# A nanobody against a RidA family protein, change by change

The surface covered by our nanobody was a patch of helices and loops on a RidA family protein. It was rich in aspartate and glutamate, with a few arginines and nonpolar side chains such as methionine and tryptophan among them.

The target sequence was: MITRTHTQTLDGAKRALVCSKGPWTHITGLQPRNLDGDIKAQARDVVEQLDALLMEAGLAQSDLFTVTIWLKDMRYFSGLNAVWNSWVDAANPPARTCVSGELYRPDLLLEIVAVAYRKDAA

The starting nanobody was: QLQLVESGGGLVQAGGSMRLSCAASGSIFGIAMGWHRQAPGKQRELVAAIGFDYTYYDDSVKGRFTISRDNTKNTVYLQMNSLKVEDTAVYYCARVLGVRSDDSEYWGQGTQVTVSS

This is the structural model for those sequences.
Amino acid sequence: MITRTHTQTLDGAKRALVCSKGPWTHITGLQPRNLDGDIKAQARDVVEQLDALLMEAGLAQSDLFTVTIWLKDMRYFSGLNAVWNSWVDAANPPARTCVSGELYRPDLLLEIVAVAYRKDAA
Amino acid sequence: QLQLVESGGGLVQAGGSMRLSCAASGSIFGIAMGWHRQAPGKQRELVAAIGFDYTYYDDSVKGRFTISRDNTKNTVYLQMNSLKVEDTAVYYCARVLGVRSDDSEYWGQGTQVTVSS
């Protein structure tokens, strides 16, 4: 049975933020809540959301398996990394992919998708 | 490397209150911080944690303990009310990477809390 939490409607689309089955936890593409900030403010917003969802799910940063980061433009790469590196478990980082692409709103600078694996999860 | 120094422990009677402080050597902005405790003969356990927009409390302390932070002073606090003898432990501040006891780093030296009946 799939566990779904934080079911919401975002701009007309229904989604869950977190879906879990067995050892796997999938976290939806997280977007900044406040779009008025620069890349560091928006990245901090998203990273803080990810941190809170991990804690709520009983997970640690070391349980992150893959993380995919979509940037609006690669010019934001260094600003994103400054925030990311201040937060990530440097001893146990996820398999990270960072790419650029068109995000669904022009003022969105990033979106982060994460998958976690917990070896002892039920 | 972030360095953490706990203070504020001591002897208190059951039913009393105490406030612990954890001073960090650098910025704690954007870092989840927490308090763990270790009673004699027991494993360290996460008691409370605070991130940017969330708090976590172990069930044994909910409603009695409150964690807070002051990012301008790089300090985390643990307000402990309605203390019980079972709260007797060395309390440690740490950066929290998750809820499991082995998911924290940058441990301080600890501060002893002793609750007498």
């Amino acid at each position: 049975m799939i566990t779904r939490t934080h079911t919401q409607t975002l701009d007309g689309a229904k989604r869950a933020l977190v879906c879990s089955k067995g050892p796997w936890t999938h976290i939806t593409g997280l977007q900044p809540r406040n779009l008025d900030g620069d890349i560091k403010a928006q990245a901090r917003d998203v990273v803080e959301q990810l941190d809170a969802l991990l804690m709520e799910a009983g997970l640690a940063q070391s349980d992150l398996f893959t993380v995919t980061i979509w940037l609006k433009d690669m010019r934001y790469f260094s600003g994103l990394n400054a925030v990311w590196n201040s937060w990530v478990d440097a001893a146990n980082p996820p398999a990270r992919t960072c790419v650029s692409g068109e995000l669904y709103r022009p003022d969105l600078l990033l979106e982060i998708v994460a998958v976690a694996y917990r070896k002892d999860a039920a | 490397q972030l360095q953490l120094v706990e203070s504020g422990g001591g002897l208190v009677q059951a039913g009393g209150s105490m406030r612990l402080s954890c001073a960090a050597s650098g910025s704690i902005f954007g870092i989840a911080m927490g308090w763990h405790r270790q009673a004699p003969g027991k494993q360290r356990e996460l008691v409370a944690a605070i991130g940017f927009d969330y708090t976590y409390y172990d069930d044994s302390v909910k409603g009695r303990f409150t964690i807070s932070r002051d990012n301008t002073k790089n300090t985390v606090y643990l307000q402990m009310n309605s203390l019980k003898v079972e709260d007797t432990a060395v309390y440690y501040c740490a950066r929290v990477l998750g809820v499991r006891s082995d998911d924290s780093e940058y441990w301080g030296q600890g501060t002893q809390v002793t609750v007498s009946s």

All structures and binding changes here came from a computational model, and none was observed in an experiment. Residues were numbered sequentially along each chain, without an antibody numbering scheme. Each mutant was built on, and compared with, the best design up to that point, which we call the parent sequence.

## 1. L97F

We began in CDR3 with L97F, and predicted binding was improved. The starting nanobody could not be placed reliably on the target. Now F97 lay against target Q61 and D89 and made a backbone-to-backbone hydrogen bond with Q61. Leucine has the same backbone, so the broader aromatic ring presumably helped by seating the loop. This mutant became the parent sequence.

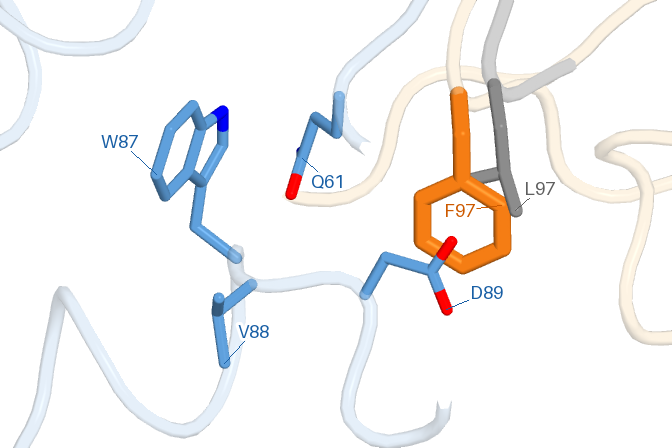
L97F is shown near target Q61, W87 and D89, with the old side chain gray, the new one orange and target residues blue. Each close-up shows one of several predicted models, with close polar atoms joined by dashes; the description keeps to bonds found in a majority of the models.

## 2. F52G+D103R

F52G+D103R scored above the parent sequence. In CDR3, D103 had lacked a steady partner, whereas R103 formed a salt bridge with target D89 and touched A91, a sensible fit for an acidic surface. In CDR2, F52 had packed against target E48 and hydrogen-bonded to it through the backbone. Glycine only grazed E48, and binder D53 took up the packing. Both changes were kept, their separate effects unknown.

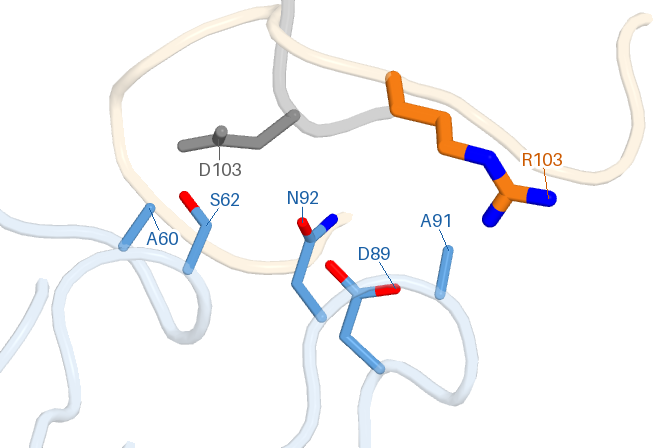
D103R is shown with target D89, A91 and N92.

## 3. R100Q

R100Q, in CDR3, was predicted to be strongly deleterious. The arginine had made a salt bridge with target D63 and a hydrogen bond to S62, despite sitting near the target's positive R118. With glutamine, no dependable binding mode emerged. It probably gave up the charge pairing without supplying anything in exchange.

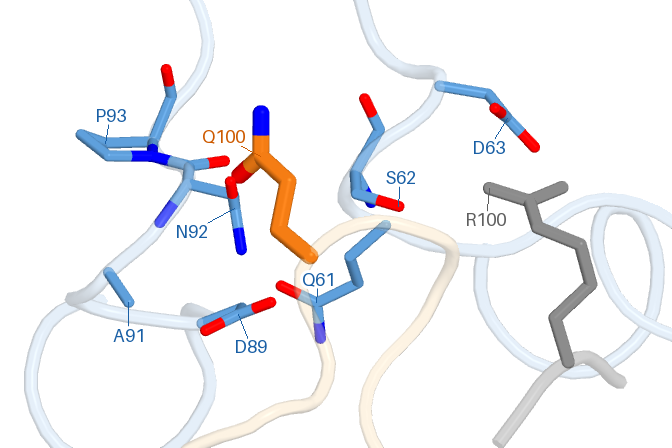
R100Q is laid onto the parent's pose near target S62 and D63.

## 4. G52Y+Y54H

With G52Y+Y54H in CDR2, predicted binding was sharply reduced. Y54 had rested on target D51, A52 and M55, all helical residues, while G52 hardly reached E48. The mutant's placement was uncertain. The smaller, more polar histidine may have covered the helix poorly, or the new tyrosine may have disturbed the loop.

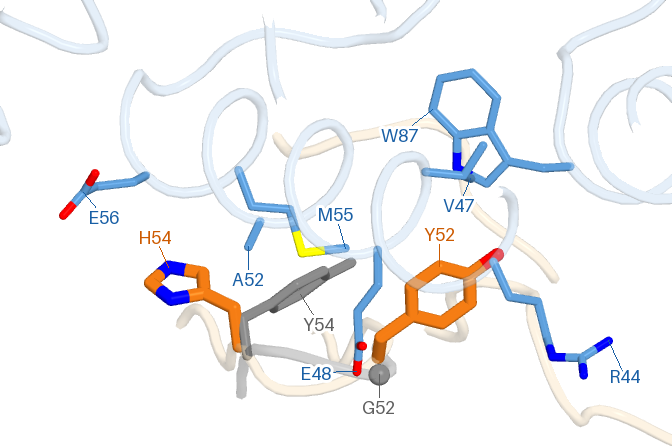
G52Y+Y54H is shown with target E48, A52, M55 and E56.

## 5. D53T+Y54I

In the same loop, D53T+Y54I scored far below the parent sequence. Threonine removed the charge that had paired D53 with target R33, and isoleucine replaced the flat ring lying on target D51, A52 and M55. Either loss could explain why the model no longer settled on a complex.

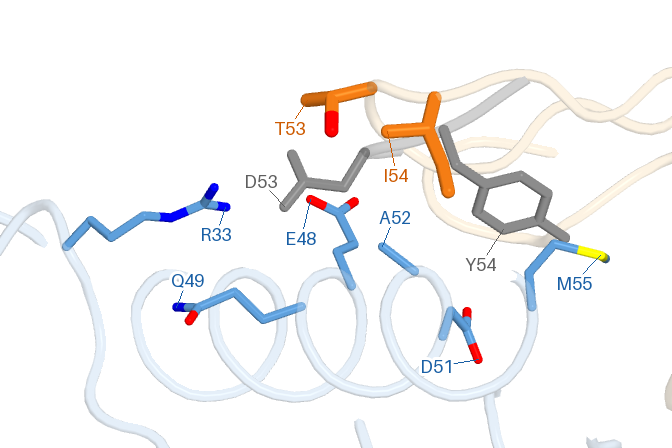
D53T+Y54I is overlaid on the parent's pose beside target R33, D51, A52 and M55.

## 6. R95L+F97N

Back in CDR3, R95L+F97N was predicted to be highly deleterious. R95 had hydrogen-bonded to the backbone of target S86 and W87 while leaning on W87, and a leucine side chain cannot make such bonds. Asparagine, meanwhile, lacked the ring that had met target Q61 and D89. With both altered, the nanobody had no clear position.

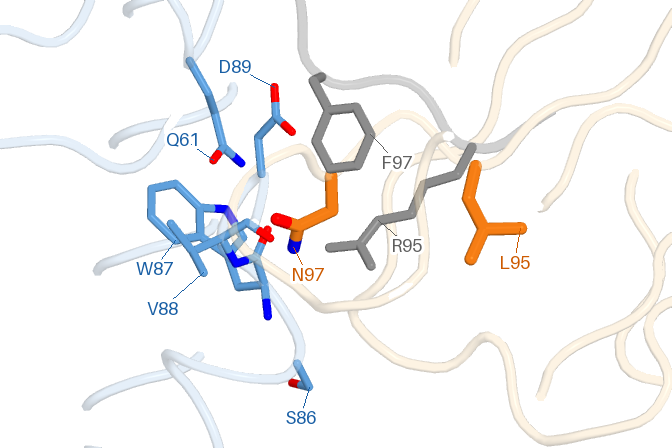
R95L+F97N is laid onto the parent's pose near target Q61, S86, W87 and D89.

## 7. Y54R+R100W

Y54R+R100W greatly reduced predicted binding. One change put a flexible, charged side chain where tyrosine had covered target D51, A52 and M55. The other put a bulky ring where arginine had paired with target D63. No trustworthy structure resulted, and the blame could not be divided.

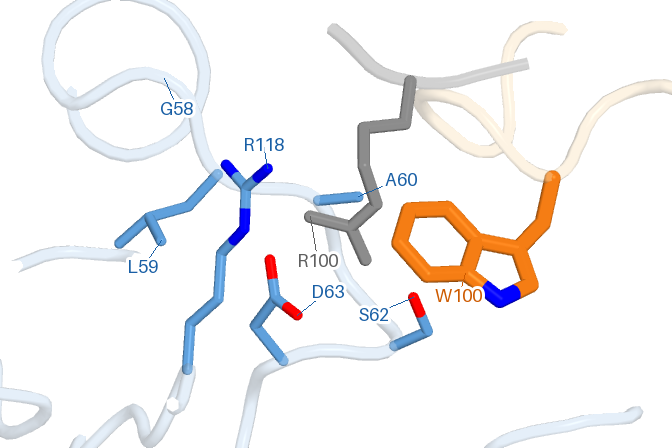
R100W is superimposed on the parent's pose near target G58, D63 and R118.

## 8. Y54W+R103V

Y54W+R103V scored below the parent sequence. Tryptophan preserved the packing on target D51, A52 and M55 and added a hydrogen bond to the E48 backbone. Binder V96 gained contact with target M55, while binder D53 left E48. Valine at 103, however, reached neither D89 nor A91 on the target. The lost salt bridge was a plausible cause, though it was not tested alone.

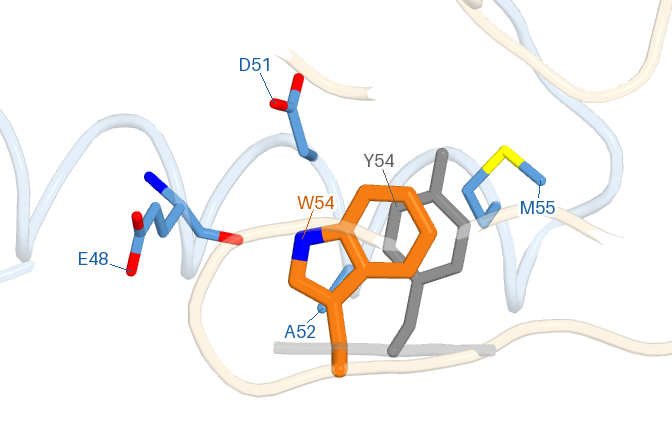
Y54W is shown with target E48, D51, A52 and M55.

## 9. G30A+G51A

G30A+G51A, adding one methyl group each to CDR1 and CDR2, was predicted to be beneficial. The glycines had made little steady contact. Now binder A30 met target R44, and binder A51 nestled against target D51, A52 and M55.

Their neighbors adjusted too. Binder A49 gained target M55, Y54 traded target D51 for E56, and D53 lost both its salt bridge to target R33 and its packing on E48. Closer nonpolar packing may have outweighed those losses. Both alanines entered the parent sequence.

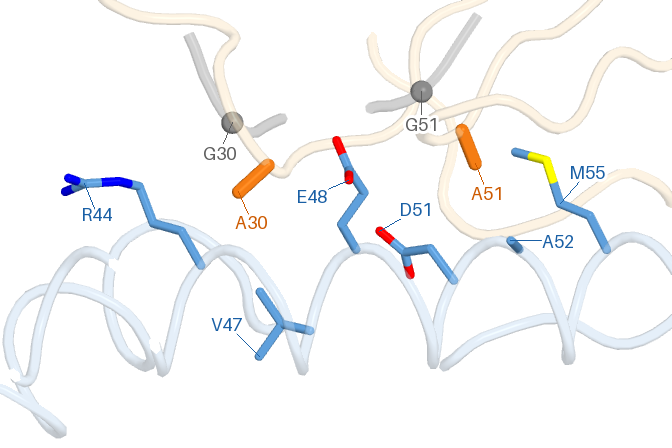
G30A+G51A is shown with target R44, D51, A52 and M55.

## 10. D53I+S101M

For D53I+S101M, predicted binding was severely reduced. The model could not place this mutant with confidence, and the contacts did not explain why. By now D53 in CDR2 only brushed target R33, and S101 in CDR3 had no consistent target partner.

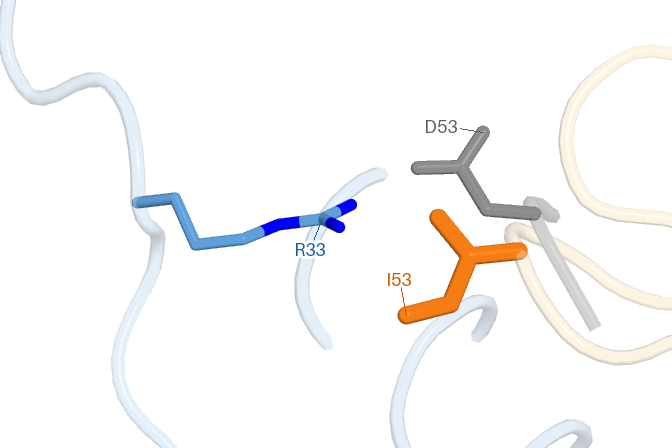
D53I is laid onto the parent's pose beside target R33.

## 11. A30V

A30V, in CDR1, was predicted to be neutral. Valine kept alanine's contact with target R44 and extended to S86 and W87. The larger side chain evidently fitted, but touching more of the target brought no clear advantage, so the parent sequence kept alanine.

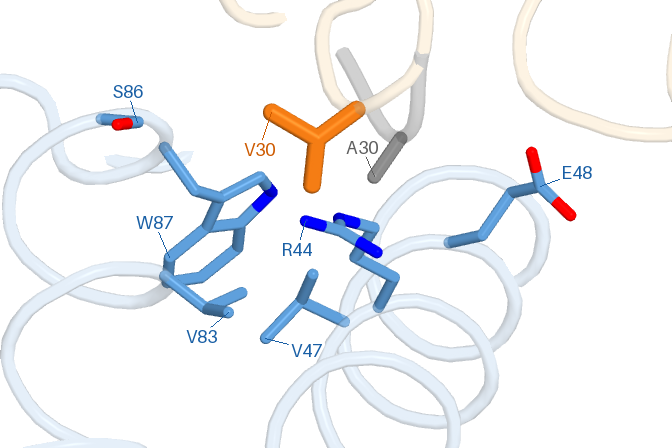
A30V is shown with target R44, S86 and W87.

## 12. V96F+R100L

The CDR3 mutant V96F+R100L scored far below the parent sequence. V96 had just skimmed target M55, while R100 had paired with target D63 and lain against R118. The modelled complex became unreliable. Phenylalanine may have crowded the loop, or leucine may have fitted poorly in arginine's place.

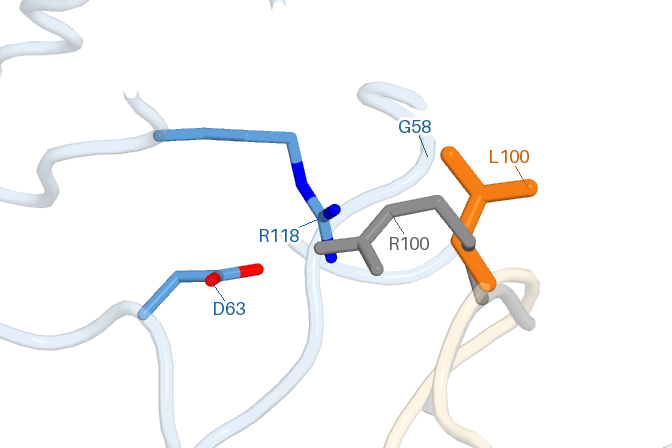
R100L is shown with target G58, D63 and R118.

## 13. R95Y

R95Y alone was predicted to be strongly deleterious. No convincing pose remained once this CDR3 arginine was gone. Tyrosine could in principle pack against target W87, so the result suggested that arginine's reach and its hydrogen bonds to the backbone of S86 and W87 mattered more than bulk.

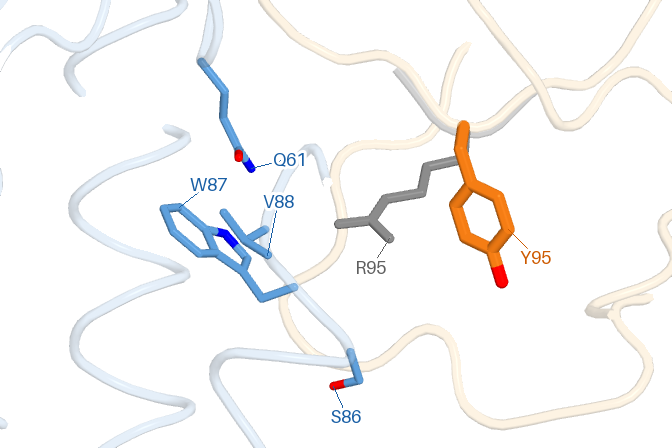
R95Y is overlaid on the parent's pose near target S86 and W87.

## 14. R95V+F97N

With R95V+F97N, predicted binding was greatly reduced, and the binding mode was unresolved. Valine, short and nonpolar, could not replace arginine's bonds to target S86 and W87, and asparagine again removed the ring from target Q61 and D89. Because F97N never appeared without a change at 95, its own cost stayed unknown.

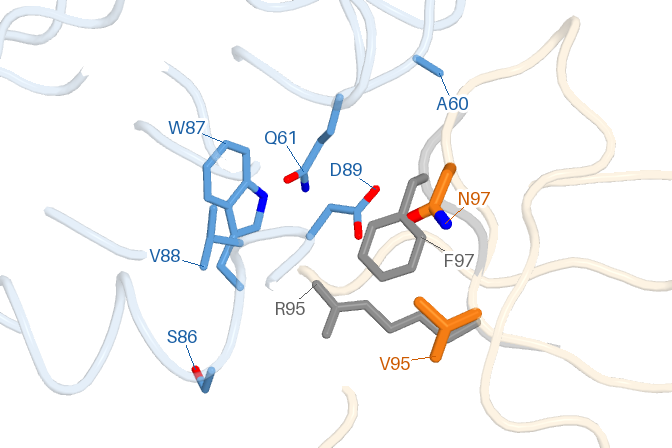
R95V+F97N is laid onto the parent's pose near target Q61, S86, W87 and D89.

## 15. A30G+R100I

A30G+R100I scored above the parent sequence. Isoleucine gave up the salt bridge to target D63 but packed against G58 and R118, without setting a positive charge beside R118. The restored G30 made only glancing contacts, including with target R44. Elsewhere, binder A32 gained target D51, R103 gained packing on target D89 and A91, and V99 lost target G58.

The salt bridge at 100 was therefore dispensable here, perhaps because isoleucine offered a nonpolar fit that glutamine had not. Leucine and tryptophan had come with different partner changes, so they gave no clean comparison. Both changes were carried forward, and neither could be credited alone.

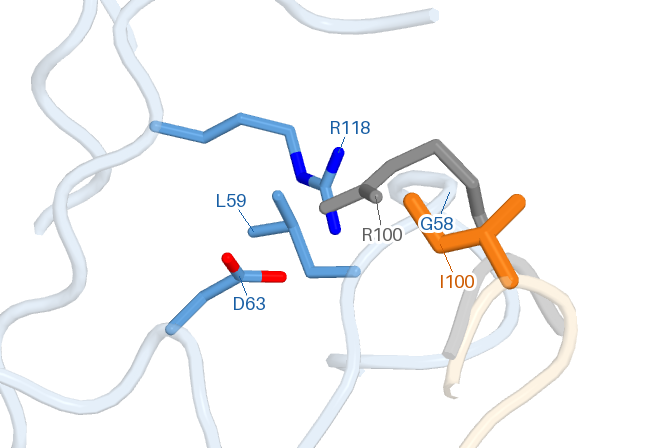
R100I is shown with target G58, D63 and R118.

## 16. A51M

A51M, in CDR2, sharply reduced predicted binding. The binder's alanine had sat directly against target D51, A52 and M55, and with methionine the model found no secure arrangement. A space that suited one methyl group was probably too tight for a long side chain.

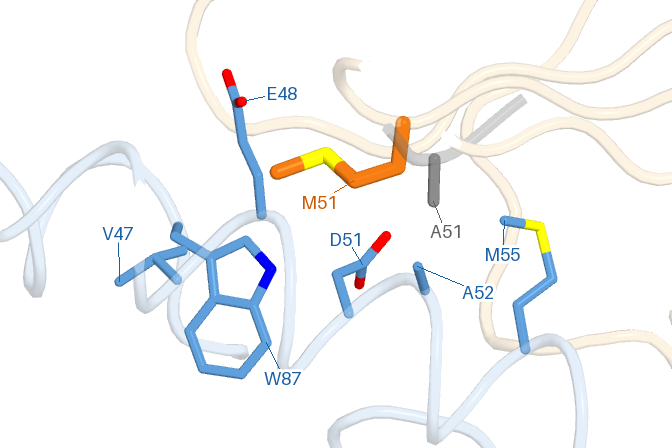
Binder A51M is shown with target D51, A52 and M55.

## 17. A32N

A32N, in CDR1, was predicted to be highly deleterious. Alanine had rested against target D51, and the mutant could not be positioned reliably. Although asparagine can hydrogen-bond to aspartate, there may have been no room to bury its larger, polar side chain.

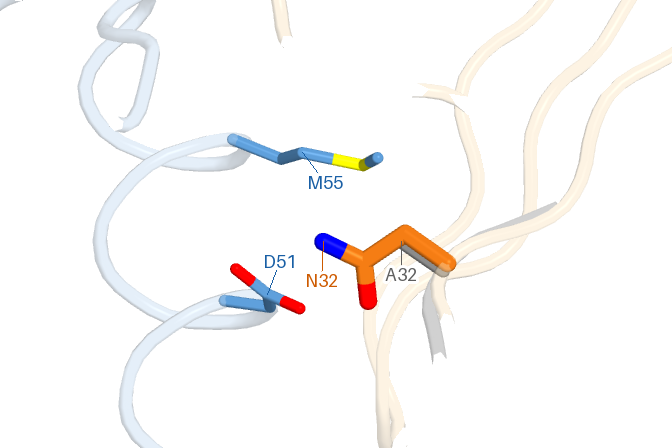
A32N is superimposed on the parent's pose near target D51 and M55.

## What this target wanted from a binder

The best design overall was mutant 15: QLQLVESGGGLVQAGGSMRLSCAASGSIFGIAMGWHRQAPGKQRELVAAIAGDYTYYDDSVKGRFTISRDNTKNTVYLQMNSLKVEDTAVYYCARVFGVISDRSEYWGQGTQVTVSS

It carried G51A+F52G+L97F+R100I+D103R and scored far above the start, although its predicted interface was only moderately confident.

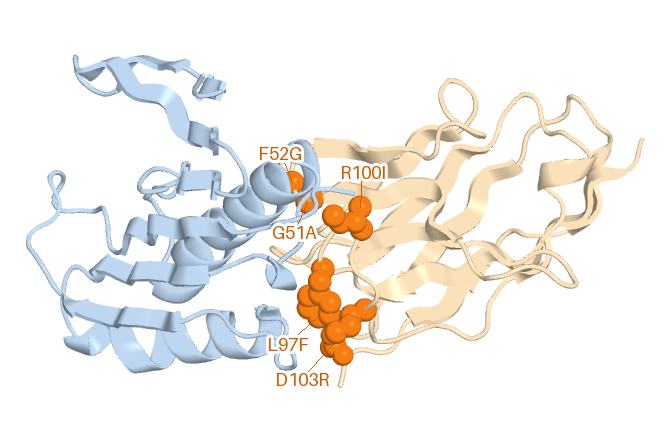
The whole final complex is shown with the target pale blue, the binder pale orange and side chains that differ from the start as orange spheres.

In CDR3, the predictions favored arginine at 95 to bond with the backbone of target S86 and W87, and phenylalanine at 97 against target Q61 and D89. On the evidence of paired changes, they also favored arginine at 103 opposite target D89 and isoleucine at 100 beside target G58 and R118.

Along the target helix bearing D51, A52 and M55, they favored small side chains, namely alanines at binder 32 and 51, together with an aromatic Y54. Binder A49 and V99 added to the nonpolar cover over target M55, while binder F29 and I31 met target R44 and W87, respectively. Binder position 30 was more forgiving.

The predictions argued against enlarging binder A32 or A51, replacing R95, or putting glutamine at 100. Less directly, they also argued against losing the charge at 103 or the large ring at 54. Overall, they favored close-fitting nonpolar side chains, with arginines where the target offered backbone oxygens or an acid clear of like charge.